Shaping an antibody Fv against a mycobacterial WXG100 protein

The surface covered by this antibody is helical, with a run of threonines flanked by charged and amide side chains. It belongs to a WXG100 protein from Mycobacteriaceae, one of a family of roughly 100-residue proteins with a WXG motif. All structures and binding effects described here are computed, and none has been measured.

The target sequence is: MASSNNLKVGPDDLRATSHTIRGLIDEFNGTMQHYLTTTQNLAGAGGWTGPASVANLASSEDIHRAQTNLTTRWTSLCDQIDAAAAHYEEQERVNAQRHAAVGHA

The starting design is: VH: QVQLQESGPGLVKPSQTLSLTCTVSGYSITIGVYLNWIRQHPGKGLEWIGYIQSNGLTSYNPSLKSRVTISRDTSKNQFSLKLSSVTAADTAVYYCARKESLHHYWGQGTLVTVSS VL: DVVMTQSPLSLPVTLGQPASISCRSSQSLIFLGSNFQLEWFQQRPGQSPRLLIYGASYRASGVPDRFSGSGSGTDFTLKISRVEAEDVGVYYCYQRFDVPFTFGQGTKLEIK

Predicted complex (target, then binder):
């Protein structure tokens, strides 16, 4: 008997979850880039040139590092989810082959 | 089947800019990947230089940040490293690498020597 | 910076015997309870590094099952159950938890 009923919460759901998380990562990156661009434009316009401008640029570097760290960690999770989905599909395919061979005999 | 190949001058004079290009085949650099530069000093370990994401965002090792630029050319499926103001300490084998949990592809590496 | 410390730095092993390499990080590499941002690479002589283990314990595609990874938090181990001649090379642990991403010093495995 094929394992198709086991797949309704299996690999496709895992991939959909991974896709959703990757989309959230993209949204996060866009938001952070907008903040960094806005901060640079204010500093570049010459109206924000004192110690507060320097402190904000240092804070922007910390935000960029945090962005890198979070993006890398979440992408690693997404990669593991995708790998699990692929493994699950291969196991179901192998099981279906074994059951078809037994049924044929 | 995914291949990465570094190219650029093997000899660079001190104070000049080291410039390398990585040509990627078998995968598009615009799809969900991290494109890294990593170097290995003679007889020593590996050092992460930085990466560029498929959307163009970059991150650099803070120890090199003031001298490093990583960029990409999506029309040629290439990404590049520029390291300014080089010294003998920058002599190393330079690798480009694509990071993925199932696939982790490295170029063959290219030795760059900084010498008069 | 996260400092990655490997032990031993030189590991002579008799062919067919097990080998064990330790890696300690200066801070925890746990993300979301069970995800570890720790990888192991193998660099055979004259070759580029290749990924052996990701997430501290998962074998990369095409890596023989004689390689295994374990550990949690700050202490990680790479084991080779039976060393073969092709296993000669330098082994690196690598963290991708905090920028800058950093490698251990490397462990040179040799057949004695």
């Amino acid at each position: 008997m094929a394992s198709s009923n086991n797949l309704k919460v299996g690999p496709d759901d895992l991939r959909a979850t991974s896709h959703t998380i990757r989309g959230l990562i993209d949204e996060f990156n866009g938001t952070m880039q907008h903040y960094l661009t806005t901060t640079q434009n204010l500093a570049g316009a010459g109206g924000w040139t004192g110690p507060a401008s320097v402190a904000n640029l240092a804070s922007s570097e910390d935000i960029h590092r945090a962005q890198t760290n979070l993006t890398t960690r979440w992408t690693s999770l997404c990669d593991q989810i995708d790998a699990a989905a692929a493994h699950y599909e291969e196991q179901e395919r192998v099981n279906a082959q074994r059951h078809a061979a037994v049924g044929h005999a | 089947q995914v291949q990465l190949q570094e190219s650029g001058p093997g000899l660079v004079k001190p104070s000049q800019t080291l410039s390398l290009t990585c040509t990627v085949s078998g995968y598009s650099i615009t799809i969900g990947v991290y494109l890294n530069w990593i170097r290995q000093h003679p007889g020593k370990g590996l050092e992460w230089i930085g990466y560029i994401q498929s959307n163009g965002l970059t991150s650099y090792n803070p120890s090199l940040k003031s001298r490093v630029t990583i960029s990409r050319d999506t029309s040629k499926n290439q990404f590049s490293l520029k390291l300014s103001s080089v010294t003998a300490a920058d002599t190393a084998v330079y690798y480009c690498a694509r990071k993925e949990s199932l696939h982790h592809y490295w170029g063959q590496g290219t030795l760059v020597t900084v010498s008069s | 910076d996260v400092v990655m410390t490997q032990s031993p730095l030189s590991l002579p092993v008799t062919l067919g015997q097990p080998a064990s390499i330790s890696c300690r990080s200066s801070q925890s590499l746990i993300f979301l309870g069970s995800n570890f941002q720790l990888e192991w690479f193998q660099q055979r002589p004259g070759q580029s590094p290749r990924l052996l283990i990701y997430g501290a314990s998962y074998r990369a595609s095409g890596v023989p099952d004689r390689f295994s990874g374990s550990g949690s938090g700050t202490d990680f181990t790479l084991k080779i159950s039976r060393v073969e001649a092709e296993d000669v090379g330098v082994y690196y642990c690598y963290q991708r938890f905090d920028v800058p991403f950093t490698f251990g010093q490397g462990t040179k495995l040799e057949i004695k």

Binder residues carry the prefix H: or L: for the heavy or light chain, while residues without a prefix belong to the target. Numbering runs sequentially along each chain and follows no antibody scheme. Each variant is made from, and compared with, the current lead, which is initially the starting design.

The first variant changes L to M at position H:102, where the CDR-H3 leucine rests against A83. It scores level with the starting design and is not kept. Methionine also meets A83, although L:Y54 loses its contact with Q80. Either flexible or branched nonpolar side chains appear able to cover this alanine.

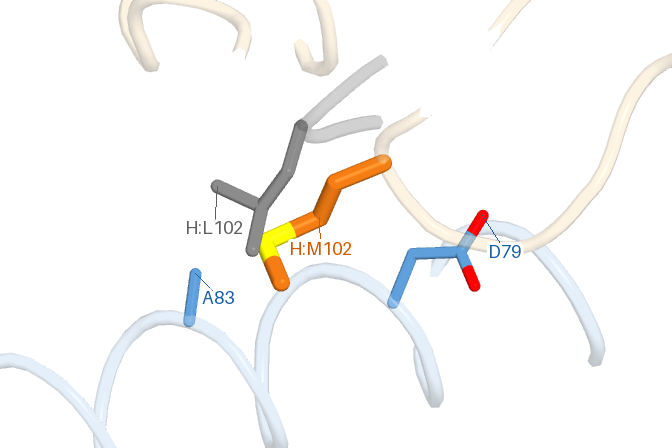
L to M at H:102 near D79 and A83, with the old side chain gray, the new one orange and target residues blue. Dashes in these pictures mark polar contacts in a single prediction; the text follows the consensus of the predictions, so the two can differ.

In CDR-L1, N to K at position L:35 replaces an asparagine that only grazes L77 and Q80. The variant scores below the current lead. The model cannot place it reliably on the target, so no contacts are available to explain the loss.

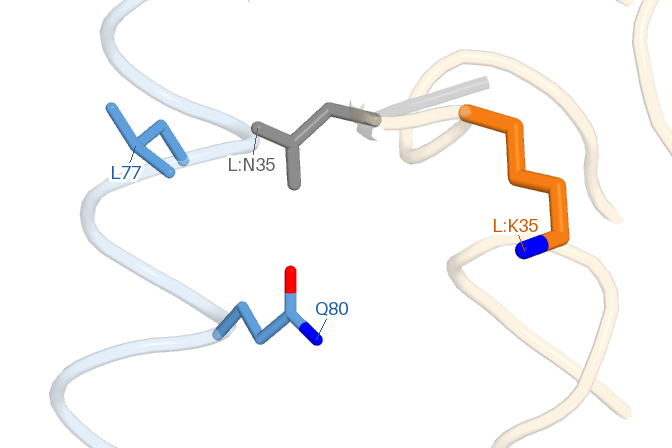
N to K at L:35, shown with target residues L77 and Q80.

The next variant pairs S to E at position H:101 with F to Y at position L:31. The serine lies at the edge of contact with D79, and the phenylalanine sits against R73 and W74. By the model, this pair is less likely to bind. No dependable pose emerges. Glutamate might be repelled by D79, but its effect cannot be separated from that of the tyrosine.

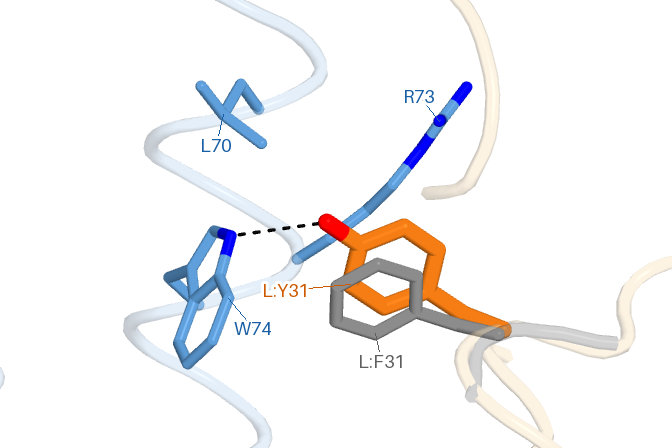
F to Y at L:31, shown with target residues L70, R73 and W74.

Changing S to H at position H:59 alters a CDR-H2 serine that both touches T68 and hydrogen bonds to it. The result scores below the current lead. Its placement is uncertain, though an imidazole ring may simply be too large for the space beside T68.

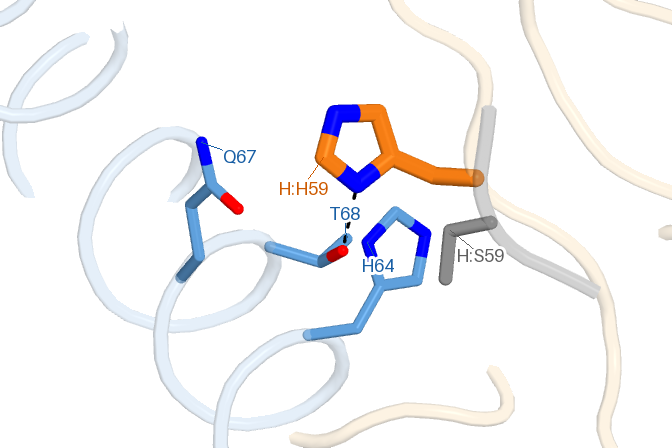
S to H at H:59 beside the target's H64, Q67 and T68.

In the same loop, N to Q at position H:55 lengthens a side chain that scarcely reaches N29. The variant scores about the same, and the current lead stays. Glutamine now lies against D26, while H:Y34 loses its hydrogen bond to the T71 backbone, so the gain and loss may offset each other.

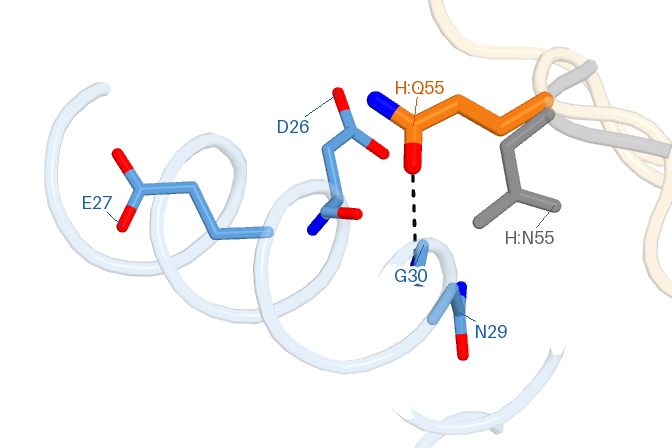
N to Q at H:55 near D26, E27, N29 and G30, with the old binder superimposed on the new pose.

The mutation F to N at position L:31 removes the ring that covers R73 and W74. Predicted binding is essentially unchanged, and the mutation is not retained. Asparagine still touches R73 and hydrogen bonds to its backbone, while H:L102 loses A83 and L:Y54 loses Q80. A polar contact can apparently stand in for the ring here.

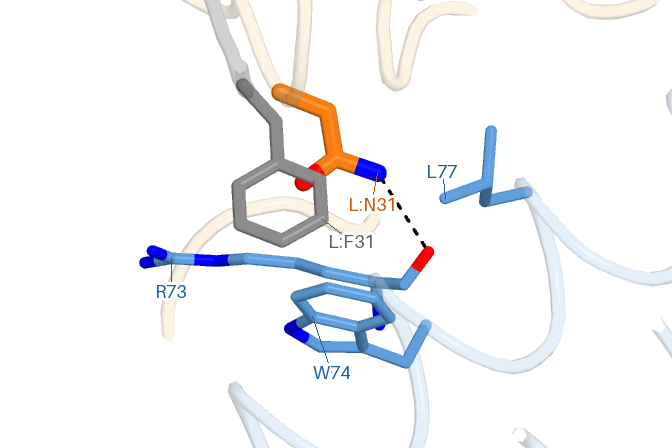
F to N at L:31 beside the target's R73, W74 and L77.

In CDR-L3, F to N at position L:101 replaces a ring lying across T68 and T72. This variant scores far below the current lead and has no reliable pose. The phenylalanine probably supplies nonpolar cover for the threonine methyl groups, which a small amide cannot provide. The same substitution can thus have very different costs at different sites.

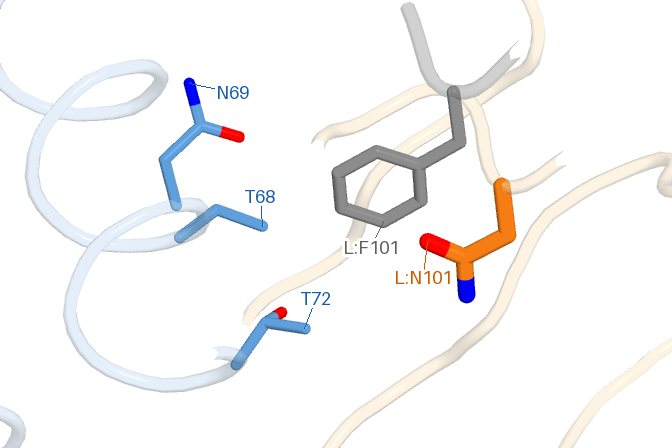
F to N at L:101, shown with target residues T68, N69 and T72.

Another pair combines S to V at position H:101 with Q to S at position L:37. The heavy-chain serine brushes D79, whereas the glutamine leans on R73 and hydrogen bonds to S76. The model finds the variant much less likely to bind and cannot settle its position. Valine may be poorly suited to an acidic neighbour, or serine too short to reach S76, and either or both could be responsible.

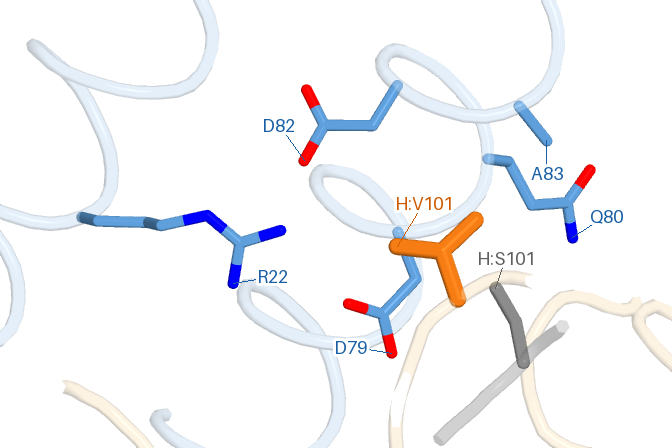
S to V at H:101 among the target's R22, D79, Q80, D82 and A83.

In the light-chain framework, Y to L at position L:54 replaces a tyrosine that contacts Q80. The variant scores above the starting design and becomes the current lead. Leucine touches both D79 and Q80. In addition, H:L102 reaches D82, L:Y58 meets A83, and the L:F36 backbone hydrogen bonds to Q80. H:Y34 gives up its bond to the T71 backbone, and H:Y51 its contact with T68. In this background, leucine seems to let neighbouring residues settle closer to the stretch from D79 to A83.

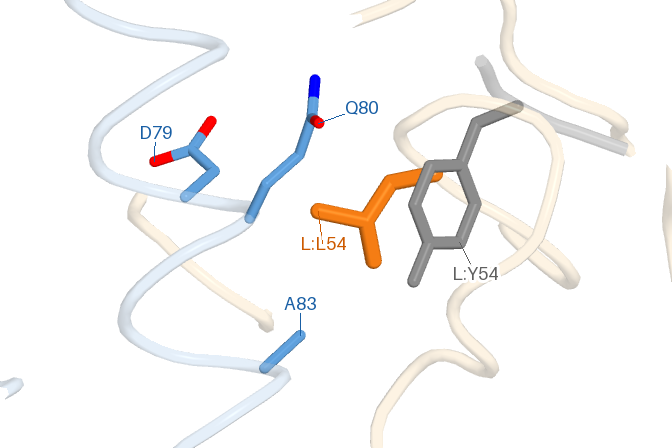
Y to L at L:54, shown with target residues D79, Q80 and A83.

With that leucine in place, Y to L at position H:51 is combined with F to K at position L:36. The tyrosine hydrogen bonds to T72, and the phenylalanine bonds to Q80 through its backbone. The pair scores on a par with the current lead and is set aside. H:L51 touches T68, and L:K36 preserves the backbone bond, which needs no particular side chain. New hydrogen bonds from H:Y34 to T71 and from L:N35 to Q80 may make up for the one lost at T72.

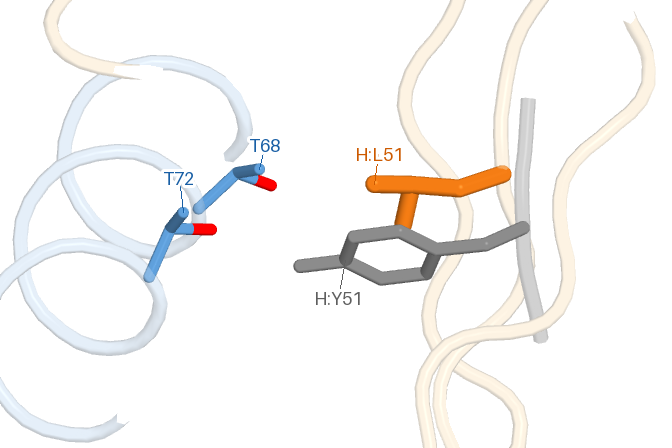
Y to L at H:51 beside the target's T68 and T72.

A further variant changes L to Y at position H:102 and L to K at position L:54. The first leucine covers D82 and A83, and the second covers D79 and Q80. The variant scores below the current lead. Lysine forms a salt bridge with D79, but H:K99 loses its own bridge to that residue, and tyrosine retains only A83. Hydrogen bonds from H:S101 to D82 and H:Y51 to T72 also disappear, despite gains at T68 and T71. The new charge pair may merely displace an existing one, although neither mutation is tested alone.

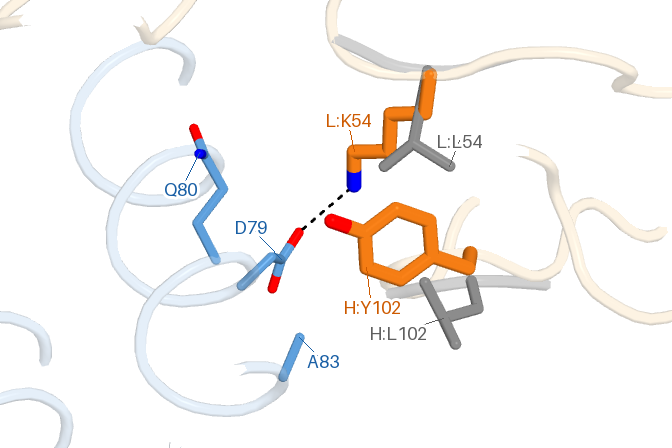
L to Y at H:102 and L to K at L:54 near D79, Q80 and A83, with the old binder superimposed on the new pose.

In CDR-L3, F to Y at position L:97 accompanies D to N at position L:98. The phenylalanine lies against R73 and bonds to it through the backbone, while the aspartate hydrogen bonds to N69 and forms a salt bridge with R73. By the model, binding is about as likely as before, so neither mutation is kept. Tyrosine preserves the old contacts, asparagine hydrogen bonds to N69 and R73, and H:Y51 regains T68. A neutral partner for R73 appears sufficient here.

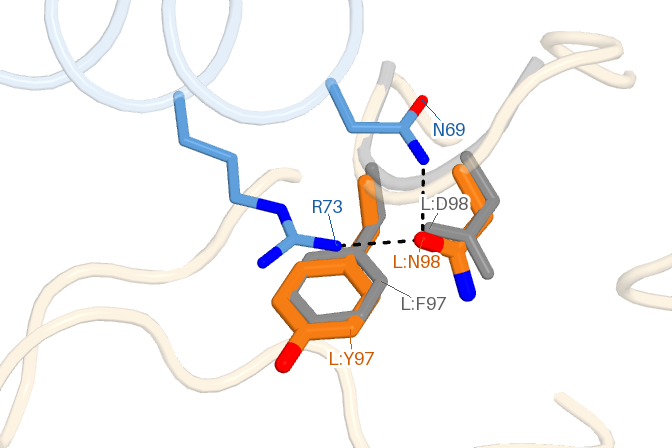
F to Y at L:97 and D to N at L:98, with target residues N69 and R73.

The mutation N to A at position H:55 shortens the asparagine that skims N29. It scores above the current lead and is carried forward. Alanine fits against D26 and N29, the H:G32 backbone hydrogen bonds to D26, H:I31 meets R22, and H:Y34 meets T72. Hydrogen bonds from H:Y51 to T72 and H:S59 to T68 are lost, as is a contact between L:Y58 and A84. Since the longer glutamine brings no gain, the likely advantage is a small side chain that lets the heavy-chain loops approach the helix bearing D26.

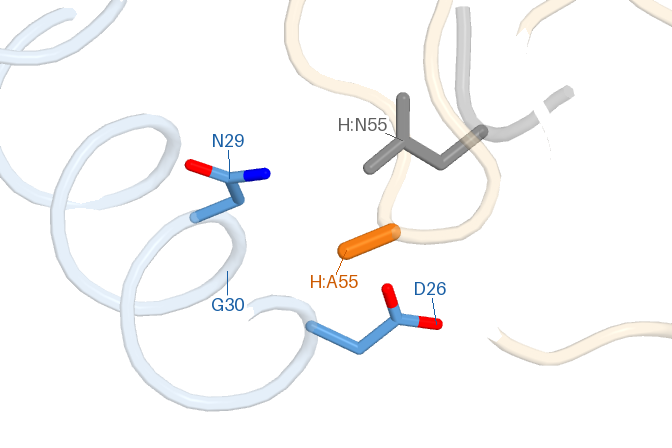
N to A at H:55 beside the target's D26, N29 and G30.

Next, Q to D at position L:37 is paired with L to Y at position L:54, which restores the original tyrosine. The glutamine touches R73 and S76 and hydrogen bonds to the latter, while the leucine now rests on D79. The model rates this variant more likely to bind, and it becomes the current lead. Aspartate keeps the S76 bond, and tyrosine only grazes A83 and A86. H:Y34 shifts from T72 to T71, H:L57 gains Q67 and T71, and H:Y51 leaves T68 and T72. A negative charge near R73 may help, but the gain belongs to the pair.

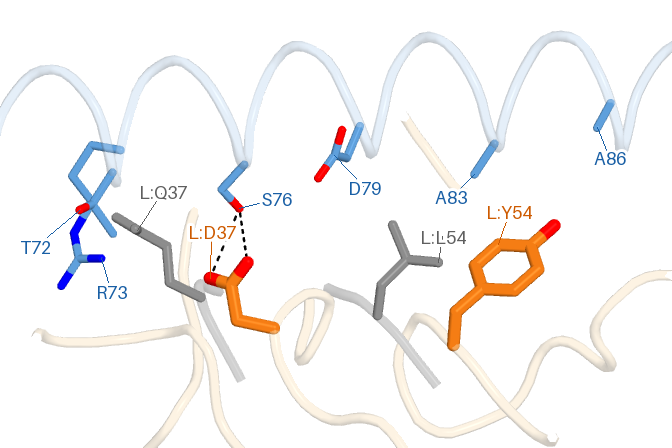
Q to D at L:37 and L to Y at L:54, with target residues T72, R73, S76, D79, A83 and A86.

Changing A to S at position H:55 adds a hydroxyl to the side chain nestled against D26 and N29. The variant scores level with the current lead, which keeps its alanine. Serine holds both contacts and adds a hydrogen bond to N29, suggesting that small size matters more here than polarity.

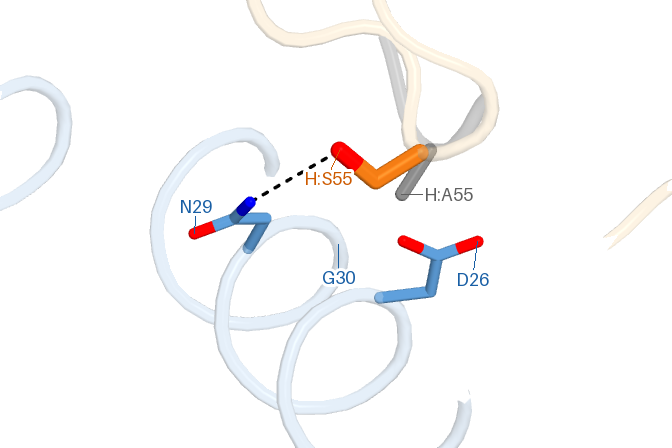
A to S at H:55, shown with target residues D26, N29 and G30.

The mutation S to R at position H:101 replaces a serine that now hydrogen bonds to R22 and D82. It scores about the same and is not adopted. Arginine loses those bonds and brings its positive charge close to R22. The contacts do not explain why this is tolerated.

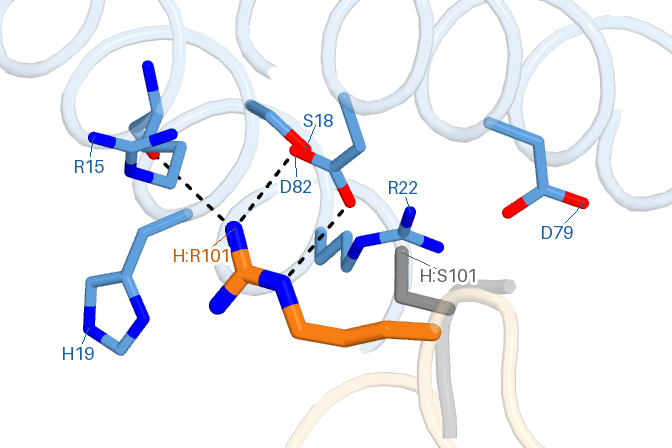
S to R at H:101 among the target's R15, S18, H19, R22, D79 and D82.

In CDR-L3, D to E at position L:98 extends an aspartate that no longer has a stable target contact. Predicted binding hardly changes, and the current lead stands. Glutamate only just reaches T72, so this position probably contributes little in the present pose.

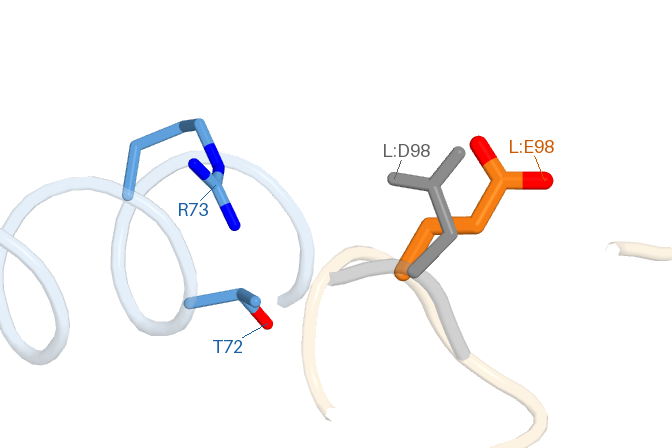
D to E at L:98 beside the target's T72 and R73.

The best design overall is: VH: QVQLQESGPGLVKPSQTLSLTCTVSGYSITIGVYLNWIRQHPGKGLEWIGYIQSAGLTSYNPSLKSRVTISRDTSKNQFSLKLSSVTAADTAVYYCARKESLHHYWGQGTLVTVSS VL: DVVMTQSPLSLPVTLGQPASISCRSSQSLIFLGSNFDLEWFQQRPGQSPRLLIYGASYRASGVPDRFSGSGSGTDFTLKISRVEAEDVGVYYCYQRFDVPFTFGQGTKLEIK

It scores far above the starting design and has a confidently predicted interface. Only N to A at position H:55 and Q to D at position L:37 distinguish it from the start, because L:54 has returned to tyrosine.

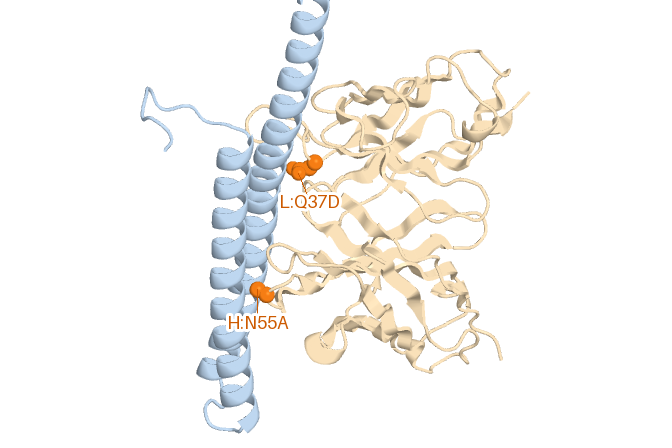
The final complex, with the target pale blue, the binder pale orange and side chains that differ from the start as orange spheres.

The predictions favor a binder that engages both helical stretches. Around R22, D26 and N29, they prefer alanine or serine at H:55, alongside nonpolar contact from H:I31 and hydrogen bonds from H:Q53, H:S54 and the H:G32 backbone. On the other stretch, H:Y34, H:L57 and L:V99 cover threonines, L:F31 and L:F97 lie against R73, and L:D37 accepts a hydrogen bond from S76. Farther along, H:K99 pairs with D79, while H:L102 and L:F36 provide nonpolar cover as far as A83.

The predictions also favor retaining phenylalanine at L:101 and serine at H:59, although both are tested only in the starting background. They argue against a small amide at L:101, histidine at H:59 and lysine at L:35. Glutamate or valine at H:101, tyrosine at H:102 or L:31, serine at L:37 and lysine at L:54 are suspect, but only as members of unfavorable pairs. On this surface, close fit appears to do more for predicted binding than an added hydrogen bond or salt bridge.